# Fitting a minibinder to a RelE/ParE family toxin

The starting design is a 72-residue minibinder with three helices. It lays its second helix across strands and loops of the target, a RelE/ParE family toxin from a type II toxin-antitoxin system.

Target: MEIKVIYTDEFKNDLKKIKDKTIQDRVEKIIQKIIDNPKVGKPLCYDLAGLRSMRIPPFRLIYEFTEDKIVLHKFGHRKKVYK

Starting design: SEEERRFARIMRKRMLPLYRELLRKKGEVSEEEIERQAEDMAIAIEILAKSRAGRRNLLRTYEKLKRAVAAA

Structure prediction before any mutation:
């Protein structure tokens, strides 16, 4: 099985903000889990465009998984959304 | 762009209340978990608003959400 892994510019910038080595190591392990099993993340409402969420408290990682491609979109703190 | 940000803002205002209502009606998750899932959807909306294909997907999902809430 050949799966392409794409890091968006936004995701790369998110990773650069991580100063804590322990958090960096956790994120690397989570990315490997996603590559090993792309369906591990929680699908967003009705498998919205193949988007999935992995929770790494207090952070989250949003990625896309379609037929042959993983796109890592966003990593960051949970933030309050508008009601 | 400004148009993309505006589209995302509109879709958040329309979709998030329906999504929260759907999750509440299903009764399978706590209020805290509902808010966490709403936060994830808000980020997804921001991501998808950046492309034409993503915007089409959001409009399609919005229609599905409206139907799901009405049926629940």
């Amino acid at each position: 099985m050949e799966i392409k892994v794409i890091y968006t510019d936004e995701f790369k910038n998110d990773l650069k903000k991580i100063k804590d080595k322990t958090i960096q190591d956790r994120v690397e392990k989570i990315i490997q889990k996603i590559i090993d099993n792309p369906k591990v993340g929680k699908p967003l409402c009705y498998d919205l465009a193949g988007l999935r969420s992995m929770r790494i408290p207090p952070f989250r990682l949003i990625y896309e998984f379609t037929e042959d491609k993983i796109v890592l979109h966003k990593f960051g703190h949970r933030k309050k959304v508008y009601k | 762009s400004e148009e993309e940000r505006r589209f995302a803002r509109i879709m958040r205002k329309r979709m998030l209340p329906l999504y929260r209502e759907l999750l509440r009606k299903k009764g399978e998750v706590s209020e805290e978990e509902i808010e966490r899932q709403a936060e994830d959807m808000a980020i997804a909306i921001e991501i998808l608003a950046k492309s034409r294909a993503g915007r089409r997907n959001l409009l399609r999902t919005y229609e599905k959400l409206k139907r799901a809430v009405a049926a629940a």

On helix 2, binder Glu33, Glu39 and Asp40 meet a basic patch formed by target Arg55, Arg60 and Arg78. Farther along, binder Ile47 and Leu48 cover a more hydrophobic area that includes target Leu51 and Ile62. Helices 1 and 3 reach the target loop bearing Cys45 and Tyr46.

All structures and changes in binding here are computed, not measured. Each candidate makes its substitutions in the binder that is the running best.

## 1. Arg36→His

Q: Is Arg36→His neutral as far as binding goes?

A: No, it is predicted to be beneficial, and it joins the running best. On binder helix 2, Arg36 holds a positive charge close to target Arg55 and Arg78. Histidine still touches both and adds a backbone hydrogen bond with target Arg60. Being mostly uncharged, it probably relieves repulsion.

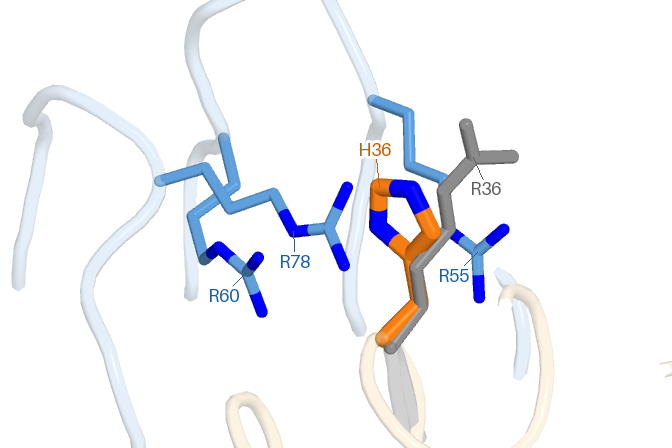
Arg36→His, with the old side chain in gray, the new one in orange, and target Arg55, Arg60 and Arg78 in blue. In every panel, a dashed line is a polar contact in that particular model; a bond that most other predictions lack is treated as absent in the text.

## 2. Lys64→Arg

Q: Does Lys64→Arg do anything to binding?

A: Not really: predicted binding is about the same, so lysine stays. Either side chain reaches from helix 3 to target Tyr46, and their shared charge and long stems may explain the tie.

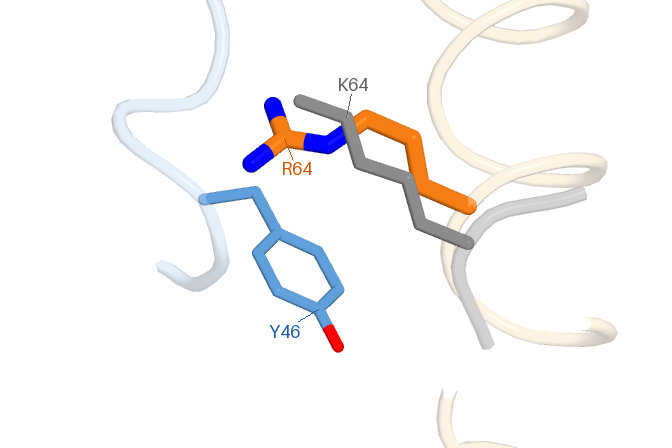
Lys64→Arg beside target Tyr46.

## 3. Asp40→Tyr

Q: Which binds more strongly, Asp40→Tyr or the running best?

A: The running best, by a wide predicted margin. Binder Asp40, midway along helix 2, hydrogen-bonds to target Ser53 and forms a salt bridge with target Arg60. Tyrosine gives up both and bonds to target Arg55 instead. New salt bridges from binder Glu46 do not rescue the candidate, suggesting that this site favors a compact acid.

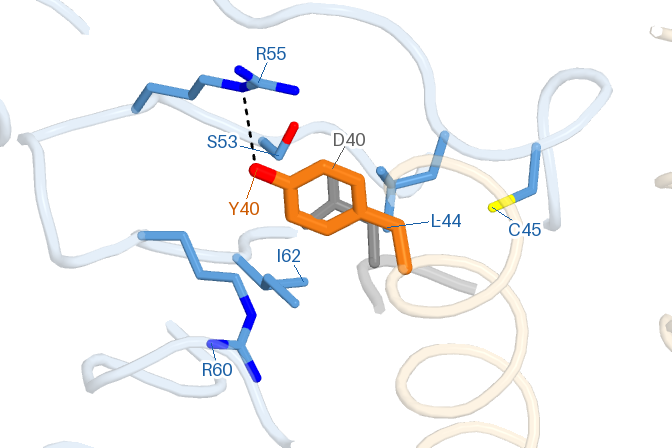
Asp40→Tyr among target Leu44, Ser53, Arg55 and Arg60.

## 4. Leu48→Tyr

Q: What does Leu48→Tyr do to complex formation?

A: Complex formation is predicted to be strongly disfavored, so leucine stays. Binder Leu48, on helix 2, nestles against the target's own Leu48 and Leu51. Tyrosine hydrogen-bonds to the backbone of target Ala49 but loses target Leu48. Its larger, polar-tipped ring probably fits this hydrophobic patch poorly.

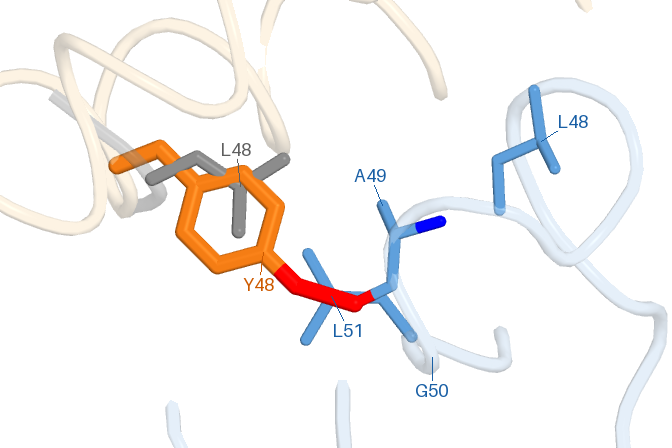
Binder Leu48→Tyr with target Leu48, Ala49, Gly50 and Leu51.

## 5. Asn57→Val

Q: Does Asn57→Val gain or lose affinity?

A: Neither, as modelled, and it is not kept. Binder Asn57, on helix 3, only grazes target Leu48 and Ala49, and valine grazes just the leucine. Binder Met41 also loses its contact with target Cys45, at no evident cost.

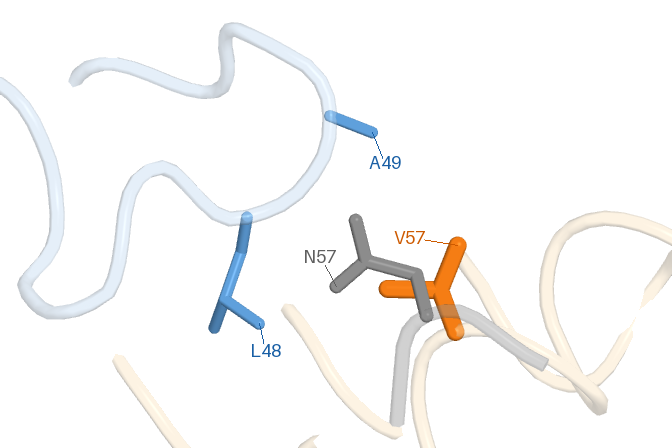
Asn57→Val near target Leu48 and Ala49.

## 6. Leu16→Val and Ala38→Ile

Q: Where does Leu16→Val with Ala38→Ile belong: stronger binder, weaker binder or no change?

A: No change is predicted, and neither is kept. Binder Leu16 on helix 1 rests against target Val81, which binder Ala38 on helix 2 just brushes. Neither replacement keeps a lasting contact, so these contacts seem dispensable, though the substitutions could offset each other.

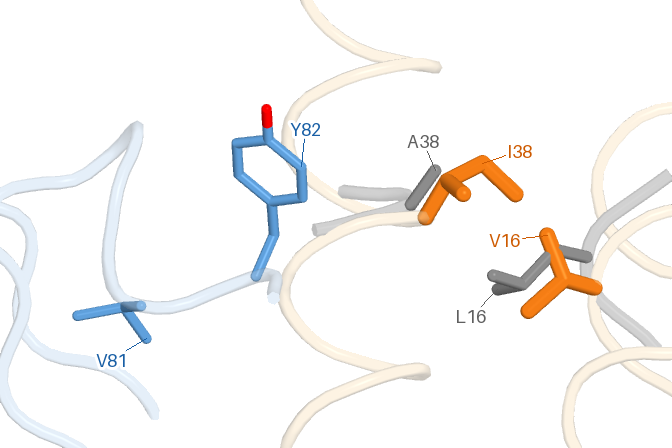
Leu16→Val and Ala38→Ile with target Val81 and Tyr82.

## 7. Lys50→Asn

Q: Is Lys50→Asn a neutral substitution?

A: Yes, it is predicted to be about neutral, and lysine stays. Binder Lys50, on helix 2, forms a salt bridge with target Glu10 that asparagine gives up. Water may compete for these charges, leaving their pairing worth little.

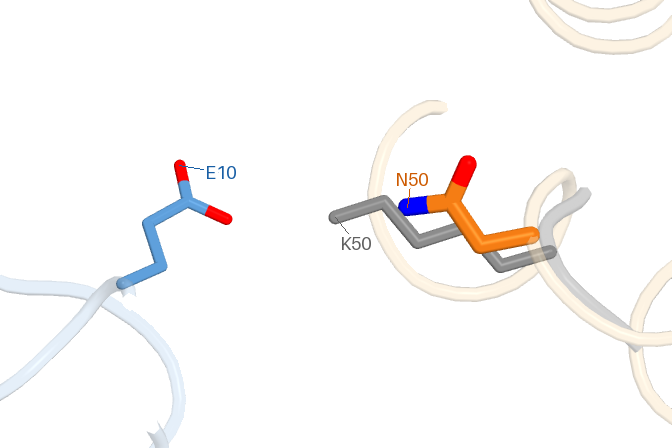
Lys50→Asn with target Glu10.

## 8. Ala38→Leu

Q: Does Ala38→Leu affect binding at all?

A: Yes, it greatly weakens predicted binding and is dropped. Leucine loses alanine's glancing contact with target Val81, and the binder shifts. Binder Glu39 loses its salt bridge to target Arg60, and binder Asp40 its hydrogen bond to target Ser53. Bulk alone is a doubtful explanation, since isoleucine is tolerated here alongside Leu16→Val. Side-chain shape, or room left by that valine, may matter.

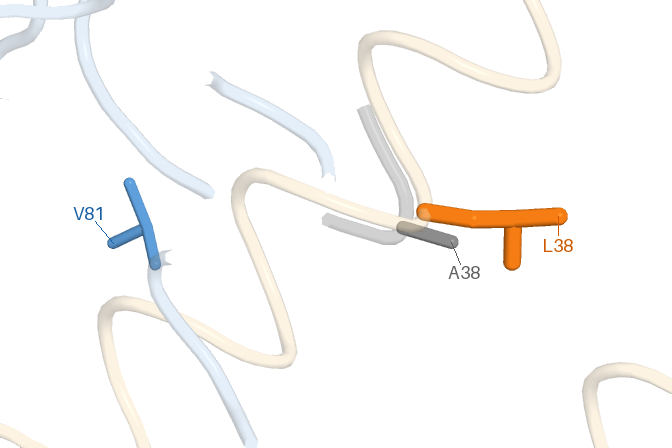
Ala38→Leu with target Val81.

## 9. Ala44→Gly

Q: How does Ala44→Gly rank against the running best?

A: The candidate is predicted to bind more strongly and becomes the running best. At this helix 2 position, alanine and glycine both just skim target Leu44, Leu48 and Leu51, so the contacts do not explain the gain. Losing the methyl group may let the helix settle more comfortably.

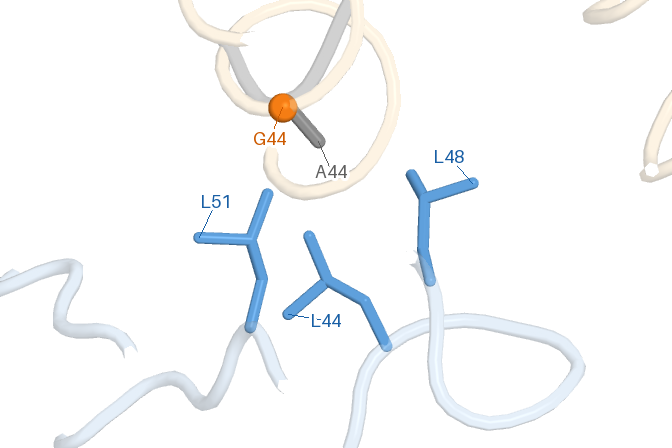
Ala44→Gly facing target Leu44, Leu48 and Leu51.

## 10. Glu33→Tyr

Q: What outcome would you predict for Glu33→Tyr?

A: Complex formation is computed to be far less favorable, so glutamate stays. Binder Glu33, on helix 2, pairs with target Arg55, whereas tyrosine finds no stable partner. Binder His36 loses touch with that arginine too. The acid plausibly helps hold this stretch of helix against the basic patch.

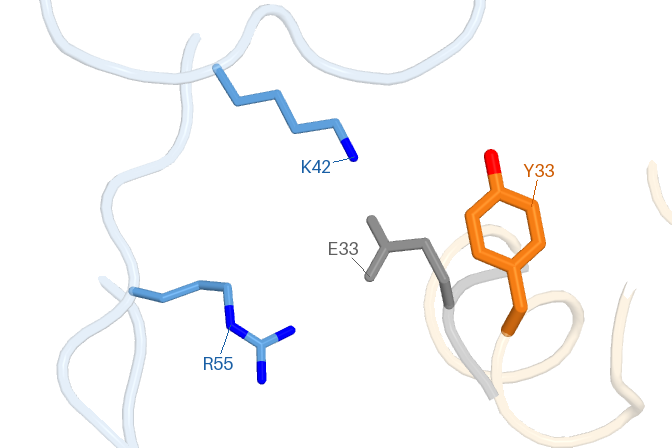
Glu33→Tyr with target Lys42 and Arg55.

## 11. Asp40→Tyr

Q: With binder Gly44 now in place, does Asp40→Tyr gain or lose affinity?

A: It loses a great deal of predicted affinity and is dropped. Tyrosine hydrogen-bonds to target Arg60, but aspartate's salt bridge there and its bond to target Ser53 are gone. The binder also moves, breaking the salt bridges from its Glu33 and Glu39 to target Arg55 and Arg60, respectively.

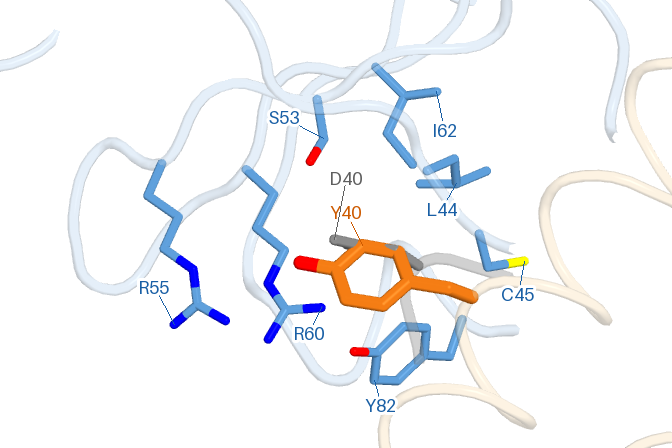
Asp40→Tyr with target Leu44, Cys45, Ser53, Arg55 and Arg60.

## 12. Met41→Leu and Glu46→Asp

Q: Stronger, weaker or unchanged: which describes Met41→Leu with Glu46→Asp?

A: Stronger, by prediction, and both helix 2 substitutions carry forward. Leucine sits against target Cys45, which methionine only brushes in the preceding design. Binder Glu46 lies near the like charge of target Glu10, while the shorter aspartate makes no regular contact. Binder Leu58 also reaches target Leu48. Snugger packing, less repulsion or both could be responsible.

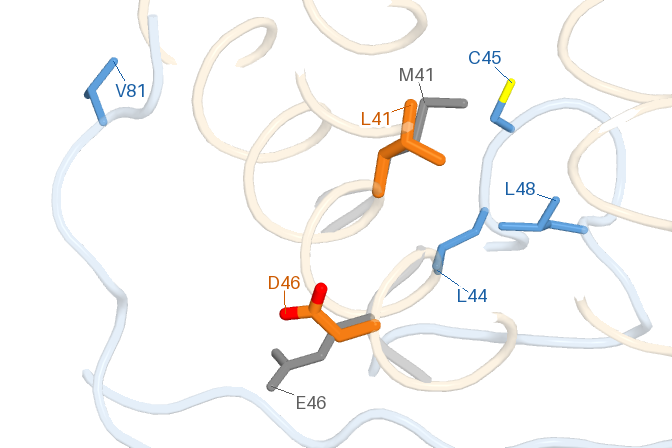
Met41→Leu and Glu46→Asp with target Leu44, Cys45, Leu48 and Val81.

## 13. Glu35→Trp and Gly44→Ser

Q: Is Glu35→Trp with Gly44→Ser neutral for binding?

A: No, the pair is predicted to be highly detrimental and is dropped. On helix 2, tryptophan leans on target Val81, which glutamate only grazes, and serine adds a faint contact with target Ile62. Binder Gln37 and Leu65 lose target Lys42 and Cys45, respectively. Crowding at binder position 44 would fit candidate 9, but the tryptophan may also be at fault.

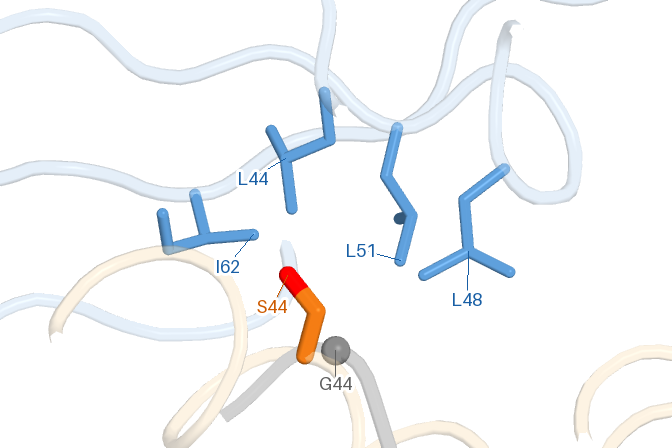
Gly44→Ser with target Leu44, Leu48, Leu51 and Ile62.

## 14. Glu33→Gln and Gly44→Tyr

Q: Do Glu33→Gln and Gly44→Tyr together alter binding?

A: Yes, modelled binding is much weaker, and neither is kept. Glutamine loses the salt bridge to target Arg55, tyrosine presses against target Leu44 and Ile62, and the binder sits in a different orientation. Either the lost charge or the ring in glycine's place could explain it.

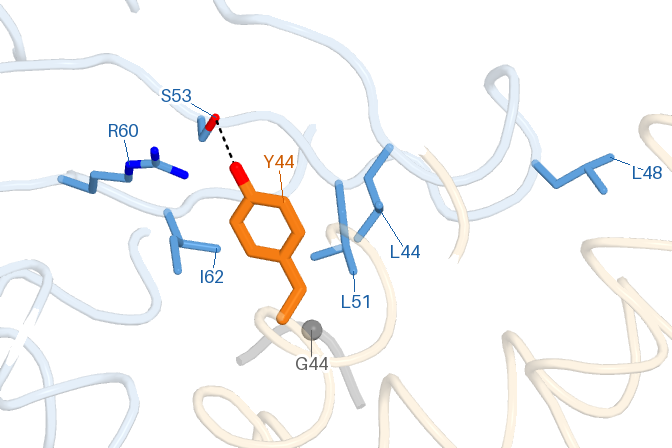
Gly44→Tyr with target Leu44, Leu48, Leu51 and Ile62.

## 15. Ile43→Trp

Q: Which holds the target more tightly, Ile43→Trp or the running best?

A: Neither; they are predicted to be about equivalent, so isoleucine stays. Binder Ile43, on helix 2, lies against target Arg60, Ile62 and Lys74. Tryptophan keeps these and extends to target Phe75 and Gly76. There appears to be room here, but filling it brings no clear benefit.

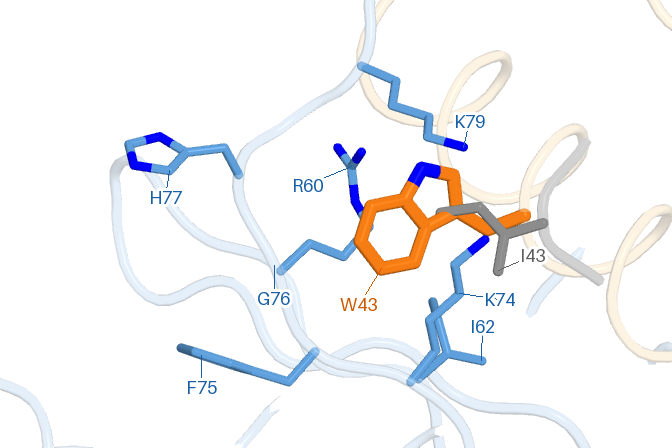
Ile43→Trp with target Arg60, Ile62, Lys74, Phe75 and Gly76.

## 16. Asp40→His

Q: How does Asp40→His affect complex formation?

A: Complex formation is predicted to be heavily disfavored, so aspartate stays. Histidine preserves the hydrogen bond to target Ser53 and touches target Arg60, but forms no salt bridge. Together with both tyrosine candidates, this points to a need for negative charge, small size or both.

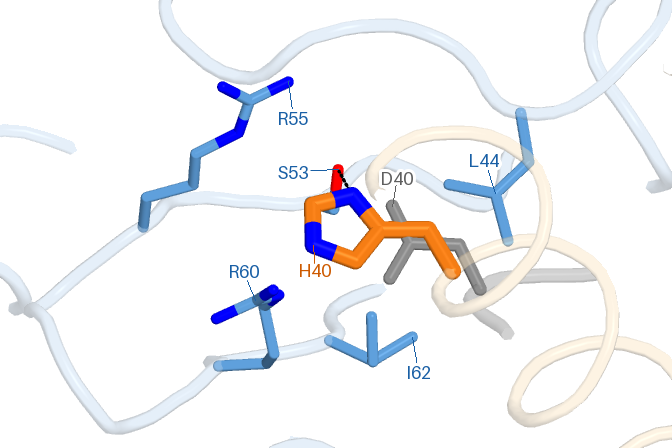
Asp40→His among target Leu44, Ser53, Arg55, Arg60 and Ile62.

## 17. Leu41→Tyr and Thr61→Leu

Q: Does Leu41→Tyr with Thr61→Leu raise or lower affinity?

A: It lowers predicted affinity, and neither is kept. Binder Leu41 rests on target Cys45, and binder Thr61, on helix 3, on target Leu48. Their replacements make only light contact around target Tyr46, and binder Leu58 also loses target Leu48. The fit along this loop seems looser, though neither substitution can be singled out.

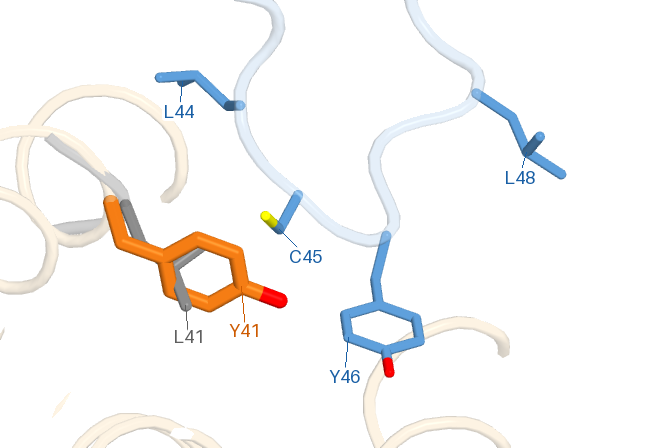
Leu41→Tyr with target Leu44, Cys45, Tyr46 and Leu48.

## 18. Leu22→Thr

Q: Would you file Leu22→Thr under stronger, weaker or no change?

A: No change is expected, and leucine stays. Binder Leu22, on helix 1, scarcely reaches target Tyr46, so threonine probably gives up little by losing that contact.

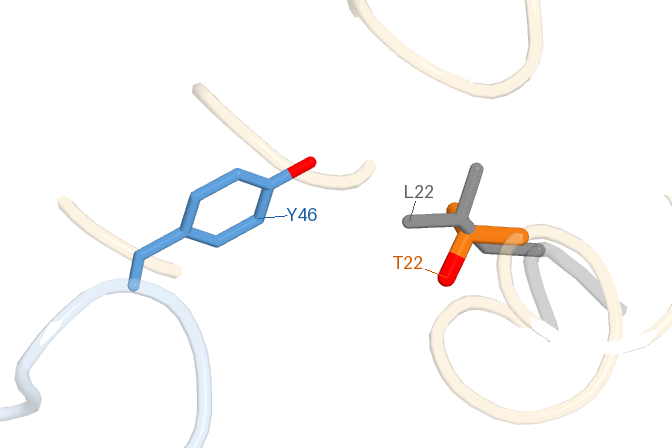
Leu22→Thr near target Tyr46.

## What this target wants

The best design overall is candidate 12, which carries Arg36→His, Met41→Leu, Ala44→Gly and Glu46→Asp. It is predicted to bind far better than the start, and its interface is modelled with confidence.

Final design: SEEERRFARIMRKRMLPLYRELLRKKGEVSEEEIEHQAEDLAIGIDILAKSRAGRRNLLRTYEKLKRAVAAA

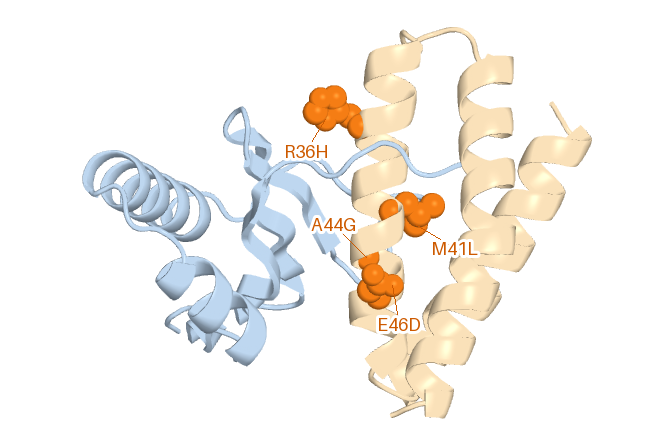
The whole final complex, with the target in pale blue, the binder in pale orange and side chains that differ from the start as orange spheres.

The predictions favor a helix 2 that meets the target's arginines with acids. Binder Asp40, linked to target Ser53 and Arg60, has the strongest support, followed by binder Glu33 opposite target Arg55. Binder Glu32 and Glu39 add salt bridges that no substitution tests. At binder position 36, histidine is preferred to positively charged arginine.

On the hydrophobic side, the predictions favor leucine at binder position 48 and glycine at 44. Binder Leu41, against target Cys45, is supported only in combination with binder Asp46. Binder Ile43 and Ile47 cover target Ile62, while binder Tyr19, Leu58, Thr61, Lys64 and Leu65 line the target loop from Cys45 to Leu48. Binder positions 22, 43, 50, 57 and 64 tolerate the substitutions tried.

The predictions argue against aromatic replacements for the binder's acids at 33 and 40, tyrosine at 48, leucine alone at 38 and, less certainly, any added bulk at 44.